# Engineering a nanobody against the mRNA interferase HicA

The nanobody covered a surface of HicA where a helix lay beside a small β-sheet, with loops along the border. This patch mixed hydrophobic and polar side chains with exposed strand backbone. The target was the mRNA interferase HicA of an unclassified Breznakia, and its sequence may represent a single domain. All structures and outcomes described here came from computation, not from measurement.

Target sequence: MPYTPGEMMRLLNRNGFTCIRVRGSHYRFYNKSSKRSVTVPNHSKDLKKGTEHQILKDAGLLHLKK

Starting nanobody: EVQLVESGGGLVQAGGSLRLSCAASGSPGSSFAQRWYRQAPGKQRELVASIYLAGGTDYVDSVKGRFTISRDNAENTLYLQMNSLKPEDTAVYYCWDFPNTGGGRGYWGQGTQVTVSS

Computed backbone of the complex, before any changes:
Amino acid sequence: MPYTPGEMMRLLNRNGFTCIRVRGSHYRFYNKSSKRSVTVPNHSKDLKKGTEHQILKDAGLLHLKK
Amino acid sequence: EVQLVESGGGLVQAGGSLRLSCAASGSPGSSFAQRWYRQAPGKQRELVASIYLAGGTDYVDSVKGRFTISRDNAENTLYLQMNSLKPEDTAVYYCWDFPNTGGGRGYWGQGTQVTVSS
């Protein structure tokens, strides 16, 4: 099962990302240490499988894919 | 779960000021985003201001320079300072809070009435 948007945002937050902006249903997270940015869409119960993968990849957190 | 209680609304003359408060309970973690919305009679609810976990803010153009969103994390309270109030600011104001622990959803307050007379 993919992460929900909320679960993904909490995972990002635990891993050094903070929410810096929301535009519509899209939550932008940034990690100052890694200089990485990712956007989490929050308009469905589950993230699409490809979206989950891309967020984790861009965040440097593929090792946390469930 | 999170419960939000708004206060500080009332009747004020044009040009006046009010400070709205929104006290949060039930999930005392941080919030990814917090917002104020308003809804005037016969109109759709509109976003007024946002504050983000990192501290950035956004405002609808009609309130820029007059309204300030802020929060007190120690008291779990969100504020809206409303200055230079105009009759068109008359609405029910709602706080909205998306906590980092609240099941991946935002929570709404019950609303507080702000009425600006000319």

Numbering ran sequentially along each chain and followed no antibody scheme.

Each of the nanobody's binding loops, or CDRs, met the target. In CDR1, F32 rested against target M9, R10, N13, C19 and F29. In CDR2, Y52, L53 and A54 followed the target strand from T18 to V22. In CDR3, F98 lay against target M9 and Y27, while N100 hydrogen-bonded to target N13. This design was the initial running best, and each candidate was made from the running best and compared with it.

## A54V

The substitution A54V in CDR2 was predicted to be strongly deleterious. Alanine had lain against target I20 while its backbone hydrogen-bonded to that of target C19. With valine, no reliable binding arrangement emerged. A β-branched side chain may have been too bulky where the backbones approached so closely.

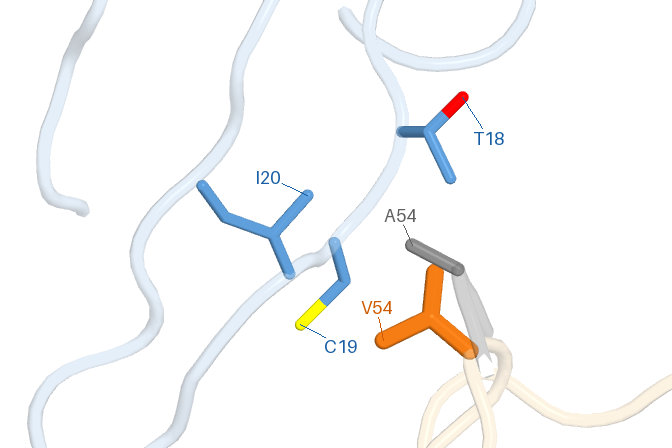
A54V beside target T18, C19 and I20, with the old side chain in gray, the new one in orange and the target residues in blue. These views use one predicted model apiece and draw its polar contacts as dashes; the text counts only contacts that most of the models share.

## L53F

Changing the neighboring residue, with L53F, gave a poorer predicted binder. Leucine had touched target T18 and C19 and shared a backbone hydrogen bond with C19. The candidate could not be placed with confidence, so its contacts were unknown. A rigid ring perhaps suited this site less well than a flexible chain.

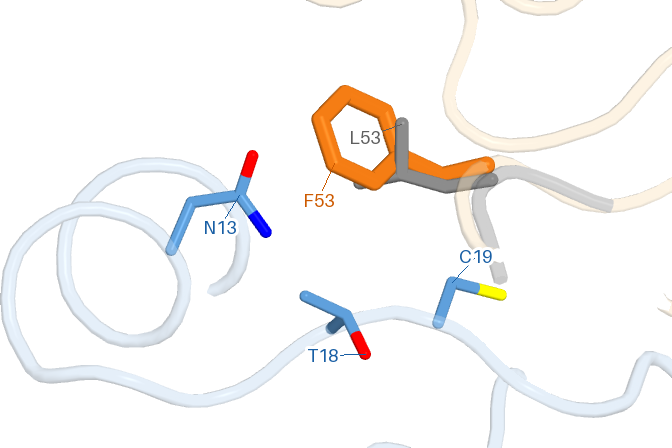
L53F with target N13, T18 and C19.

## Y52M

Y52M, also in CDR2, was expected to hurt greatly. Tyrosine had spanned target I20, R21 and V22 and hydrogen-bonded to the V22 backbone. Methionine offers neither a broad ring nor a hydroxyl, which may explain why the candidate had no dependable position on the target.

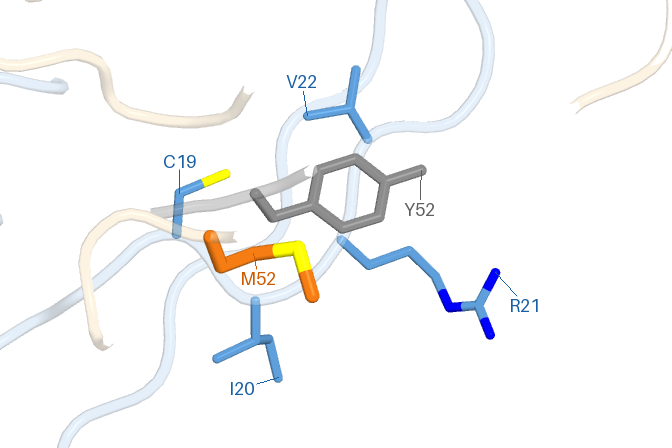
Y52M with target C19, I20, R21 and V22.

## T101V

In CDR3, T101V was predicted to be neutral. Threonine only grazed target R10, as did valine. Exchanging a hydroxyl for a methyl group apparently mattered little at the rim of the interface, and the starting design remained the running best.

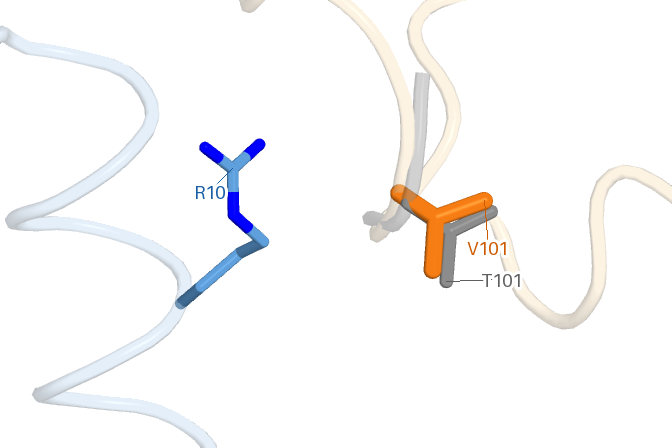
T101V near target R10.

## L53Y and F98I

Together, L53Y and F98I were predicted to weaken binding. L53 had met target T18 and C19, and F98 had covered target M9 and Y27, but the new complex was too uncertain to interpret. Adding a ring in CDR2, removing one from CDR3, or both could have been responsible.

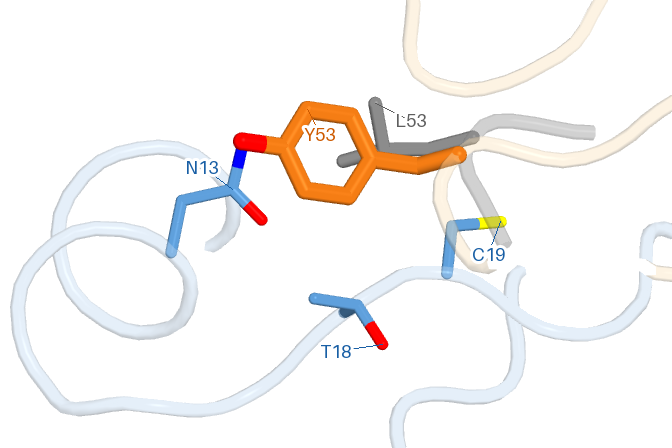
L53Y with target N13, T18 and C19.

## D58E and T101S

The candidate carrying D58E and T101S was a far better predicted binder and became the running best. In CDR2, aspartate had made no lasting contact, whereas glutamate formed a salt bridge with target R23. Binder R35 also gained a hydrogen bond to the backbone of target V22. S101, like threonine, merely brushed target R10.

Glutamate carries the same charge as aspartate on a chain one methylene longer, so added reach was a plausible explanation. Neither substitution was tested alone, however, and both were carried forward.

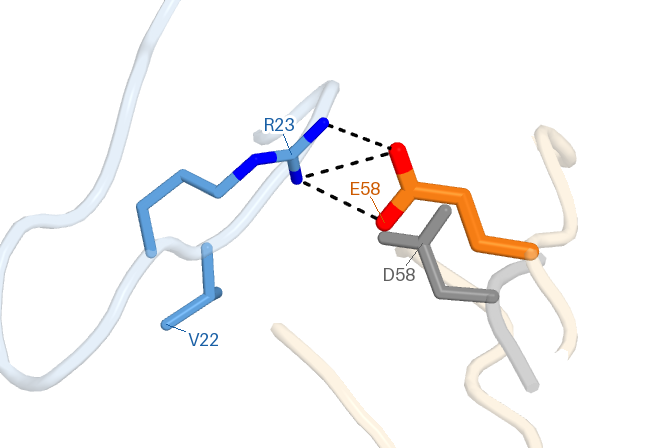
D58E with target V22 and R23.

## A54G and G106N

Pairing A54G with G106N was predicted to weaken binding sharply. In the running best, A54 touched target T18 and I20 and bonded to the C19 backbone, while G106 in CDR3 had no consistent partner. The candidate's placement was unresolved. Glycine at 54 may have cost packing and loosened CDR2, or asparagine at 106 may have altered the shape of CDR3.

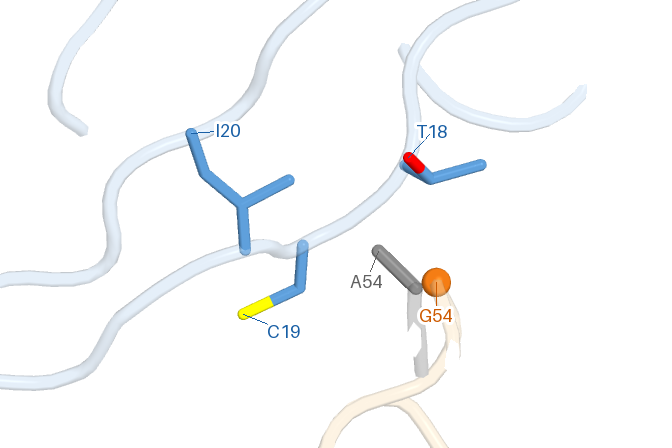
A54G with target T18, C19 and I20.

## R105I

R105I in CDR3 was predicted to be deleterious. Arginine had leaned on target H43 and hydrogen-bonded to its backbone, but the shorter, nonpolar isoleucine found no regular partner. Binder F32 also lost contact with target R10, and binder A54 with target T18, suggesting that the effect spread beyond the altered loop.

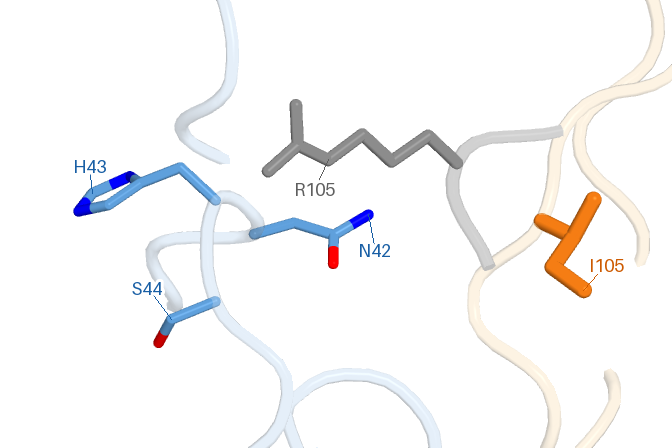
R105I with target N42, H43 and S44.

## F98W and G104I

The CDR3 substitutions F98W and G104I produced a much poorer predicted binder. F98 had sat against target M9 and Y27, and the G104 backbone had hydrogen-bonded to target N42. No convincing complex was obtained afterward. Both substitutions added bulk, so crowding was possible, but it could not be assigned to either position.

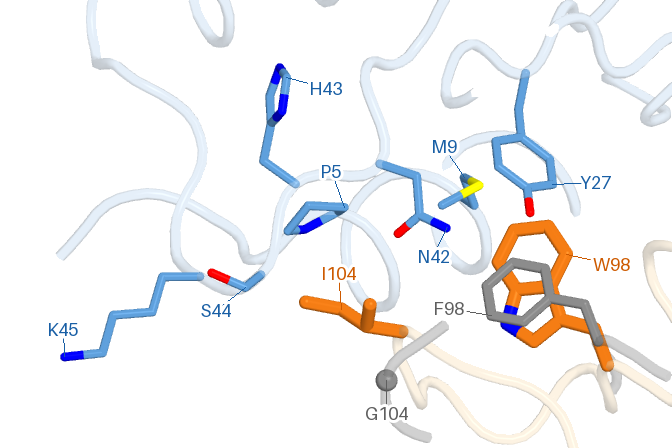
F98W and G104I with target P5, M9, Y27 and N42 through K45.

## Y52K and F98N

Y52K combined with F98N was expected to hurt severely. The original rings had covered target I20 through V22 and target M9 and Y27, respectively. With lysine and asparagine in their places, the nanobody's orientation became uncertain. Charged or small polar side chains probably made poor replacements for broad packing surfaces, although their separate effects were unknown.

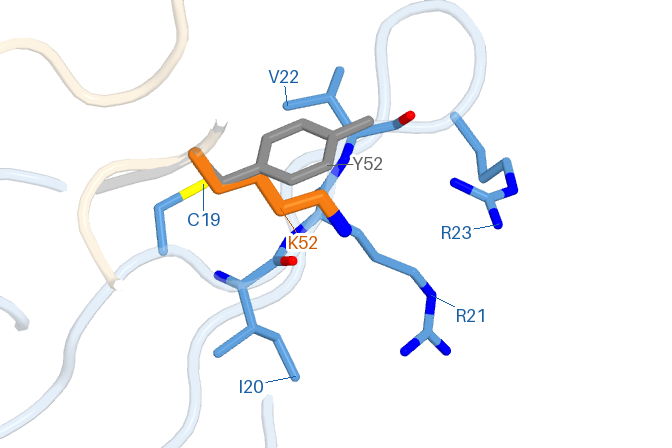
Y52K with target C19 through R23, with the candidate laid onto the earlier design's pose.

## A54Y

A large predicted loss of binding followed A54Y. Alanine had fitted against target T18 and I20 beside its backbone bond to C19, whereas the tyrosine candidate could not be positioned reliably. Taken with A54V, this suggested that the site had little room beyond a methyl group.

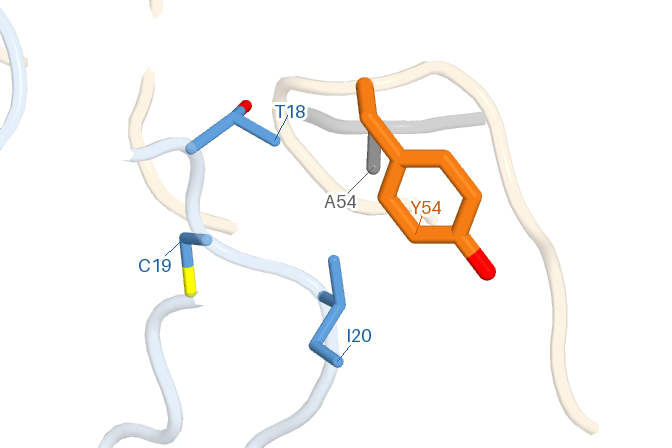
A54Y with target T18, C19 and I20.

## E58Y

The substitution E58Y was predicted to be highly deleterious. The salt bridge to target R23 disappeared, tyrosine made no persistent contact in its place, and binder R35 lost its hydrogen bond to the target V22 backbone. Because S101 was still present, this result supported the inference that glutamate had driven the earlier gain.

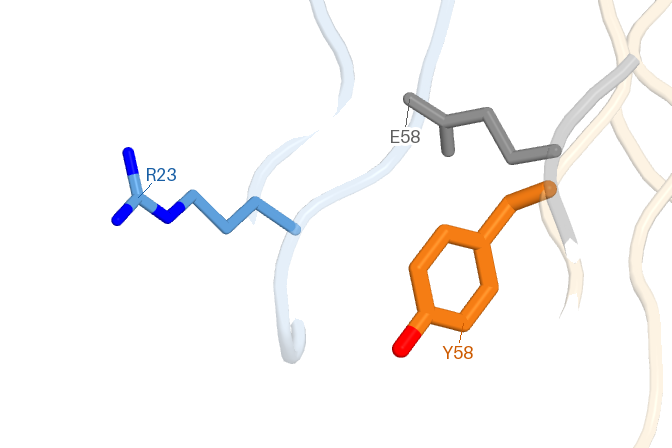
E58Y near target R23.

## G104N

G104N was predicted to strengthen binding and was carried into the running best. Glycine had offered only a backbone hydrogen bond to target N42. Asparagine preserved it, settled against target P5, and hydrogen-bonded to target T4 and the backbones of G6 and K45. Elsewhere, binder F32 lost contact with target N13.

An amide can both donate and accept hydrogen bonds, which probably suited the polar groups where the start of the target helix met a neighboring loop.

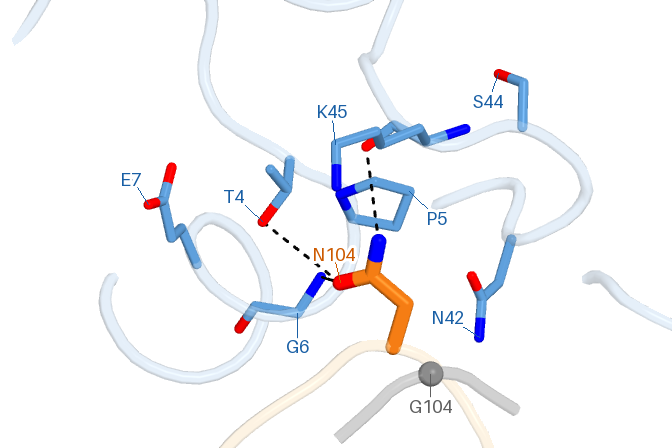
G104N with target T4, P5, G6, N42 and K45.

## N100G and S101Q

Introducing N100G and S101Q into CDR3 yielded a poorer predicted binder. The hydrogen bond from N100 to target N13 gave way to one between the glycine backbone and target R10. Q101 still only skimmed R10, and binder F32 regained contact with target N13. Loss of the N100 amide was a plausible cause, though a cost from glutamine could not be excluded.

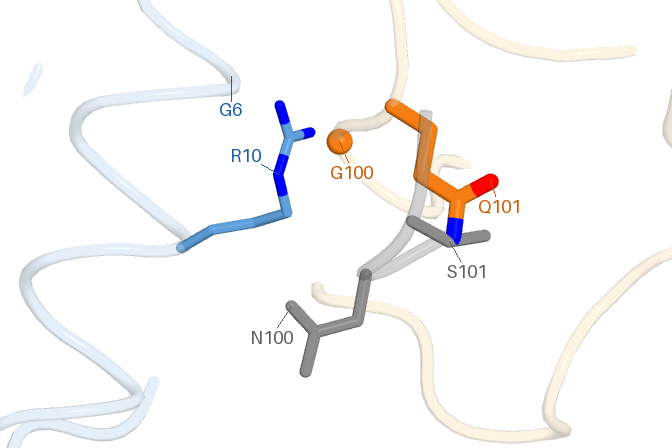
N100G and S101Q with target G6 and R10, with the old binder laid onto the new pose.

## L53Q

Back in CDR2, L53Q was predicted to be strongly beneficial, and the candidate became the running best. By this stage, leucine contacted only target C19, through packing and a backbone hydrogen bond. Glutamine retained these interactions, touched target T18, and added side-chain hydrogen bonds to target N13 and the C19 backbone. Binder F32 also gained contact with target Y27.

Glutamine's methylene groups could apparently pack much as leucine had, while its amide linked polar groups on the helix and strand that leucine could not engage.

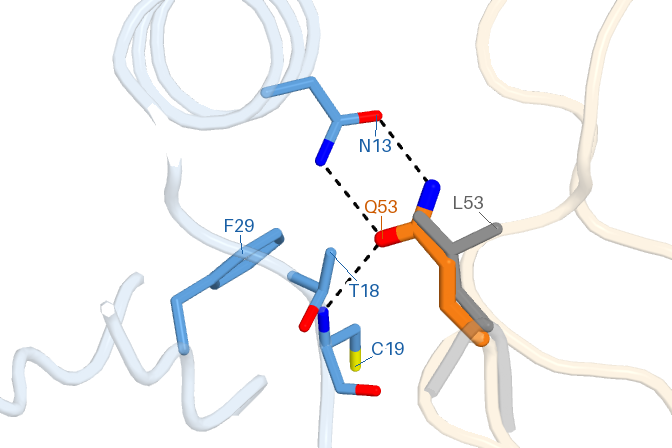
L53Q with target N13, T18, C19 and F29.

## A33G and N104G

A33G in CDR1, together with the reversion N104G, was expected to hurt. Residue 33 lost its faint contact with target V22. Residue 104 kept its backbone bond to target N42 but gave up T4, P5, G6 and K45. Binder F32 lost contact with target C19, and the backbone of binder N100 replaced that of G103 in bonding to target R10. The result agreed with the earlier benefit of N104 but left the effect of A33G unresolved.

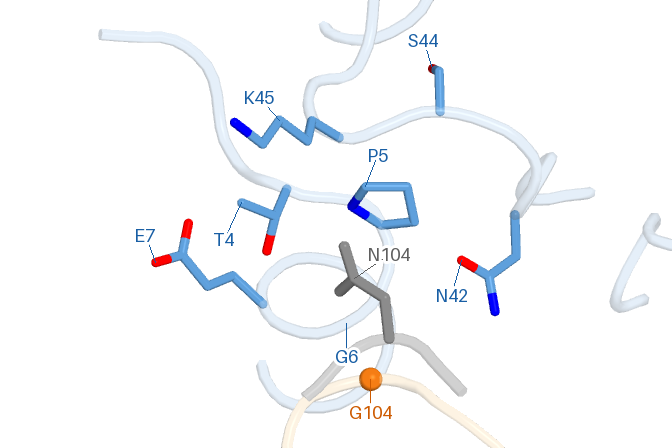
N104G with target T4, P5, G6, N42 and K45.

## F32G

F32G in CDR1 was predicted to weaken binding greatly. Phenylalanine had bridged M9 and R10 on the target helix and C19, Y27 and F29 on the sheet. With glycine, no trustworthy binding mode remained. Removing the ring probably emptied the hydrophobic center of the interface and may also have made the loop more flexible.

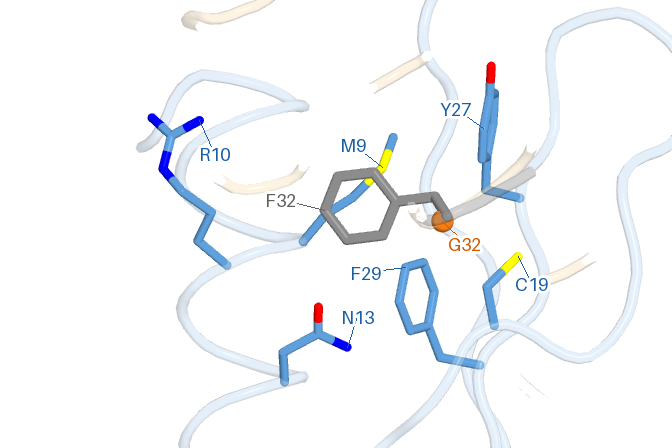
F32G with target M9, R10, N13, C19, Y27 and F29.

## Q53Y

The Q53Y candidate was a far poorer predicted binder. Tyrosine lay against target N13, T18 and C19 and kept the backbone pairing with C19, but glutamine's side-chain hydrogen bonds were gone. Binder F32 exchanged its contact with target Y27 for one with N13. A ring could therefore be accommodated here, yet its packing apparently did not compensate for the lost amide.

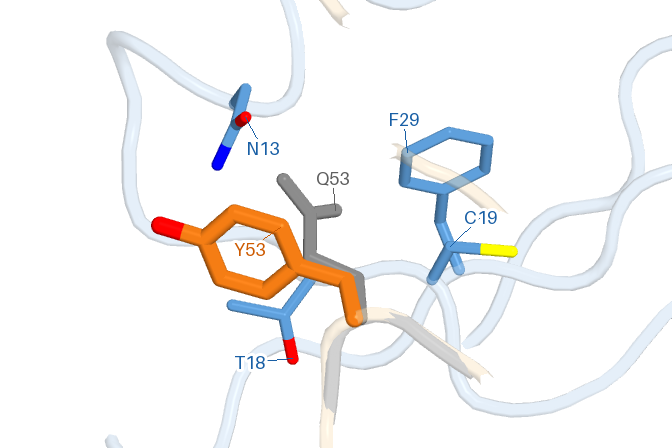
Q53Y with target N13, T18, C19 and F29.

## The design with L53Q, D58E, T101S and G104N

The best design overall was the candidate made by adding L53Q to D58E, T101S and G104N. It was a far better predicted binder than the starting nanobody, and its interface was modelled with confidence.

Final nanobody: EVQLVESGGGLVQAGGSLRLSCAASGSPGSSFAQRWYRQAPGKQRELVASIYQAGGTEYVDSVKGRFTISRDNAENTLYLQMNSLKPEDTAVYYCWDFPNSGGNRGYWGQGTQVTVSS

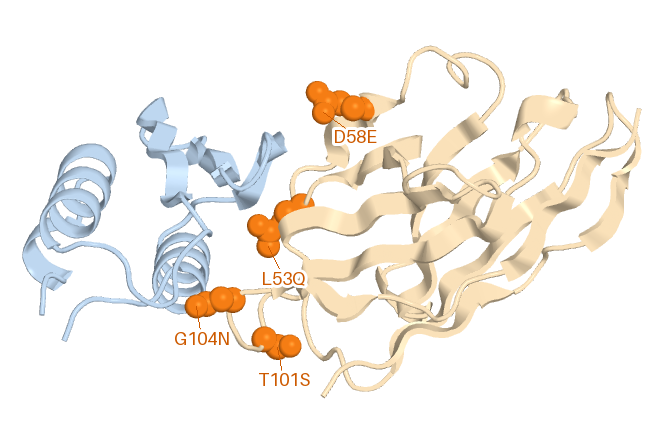
The whole final complex, with the target in pale blue, the binder in pale orange and the side chains that differ from the start as orange spheres.

## What the predictions favored against HicA

The predictions favored an aromatic core. Binder F32 spanned the target's helix and sheet, and Y52 covered target I20 through V22. Replacing either ring alone was very costly. Binder F98, against target M9 and Y27, also appeared worth keeping, although it was only ever changed alongside another residue. At binder position 54, alanine seemed to provide the small side chain needed for a close approach to the target C19 backbone.

Around this core, the predictions favored polar side chains with suitable reach. These were glutamine at binder position 53 for target N13 and C19, glutamate at 58 for target R23, and asparagine at 104 for target T4, G6 and K45. They also supported keeping binder R105 against target H43 and, less certainly, binder N100 against target N13. Binder position 101 hardly met the target and accepted valine without a clear effect.

The substitutions to avoid were those that enlarged binder residue 54, put a ring at 53, removed the ring at 32 or 52, or took away the charged side chain at 58 or 105. Every predicted gain came from a candidate that preserved the aromatic core and added polar contacts around it.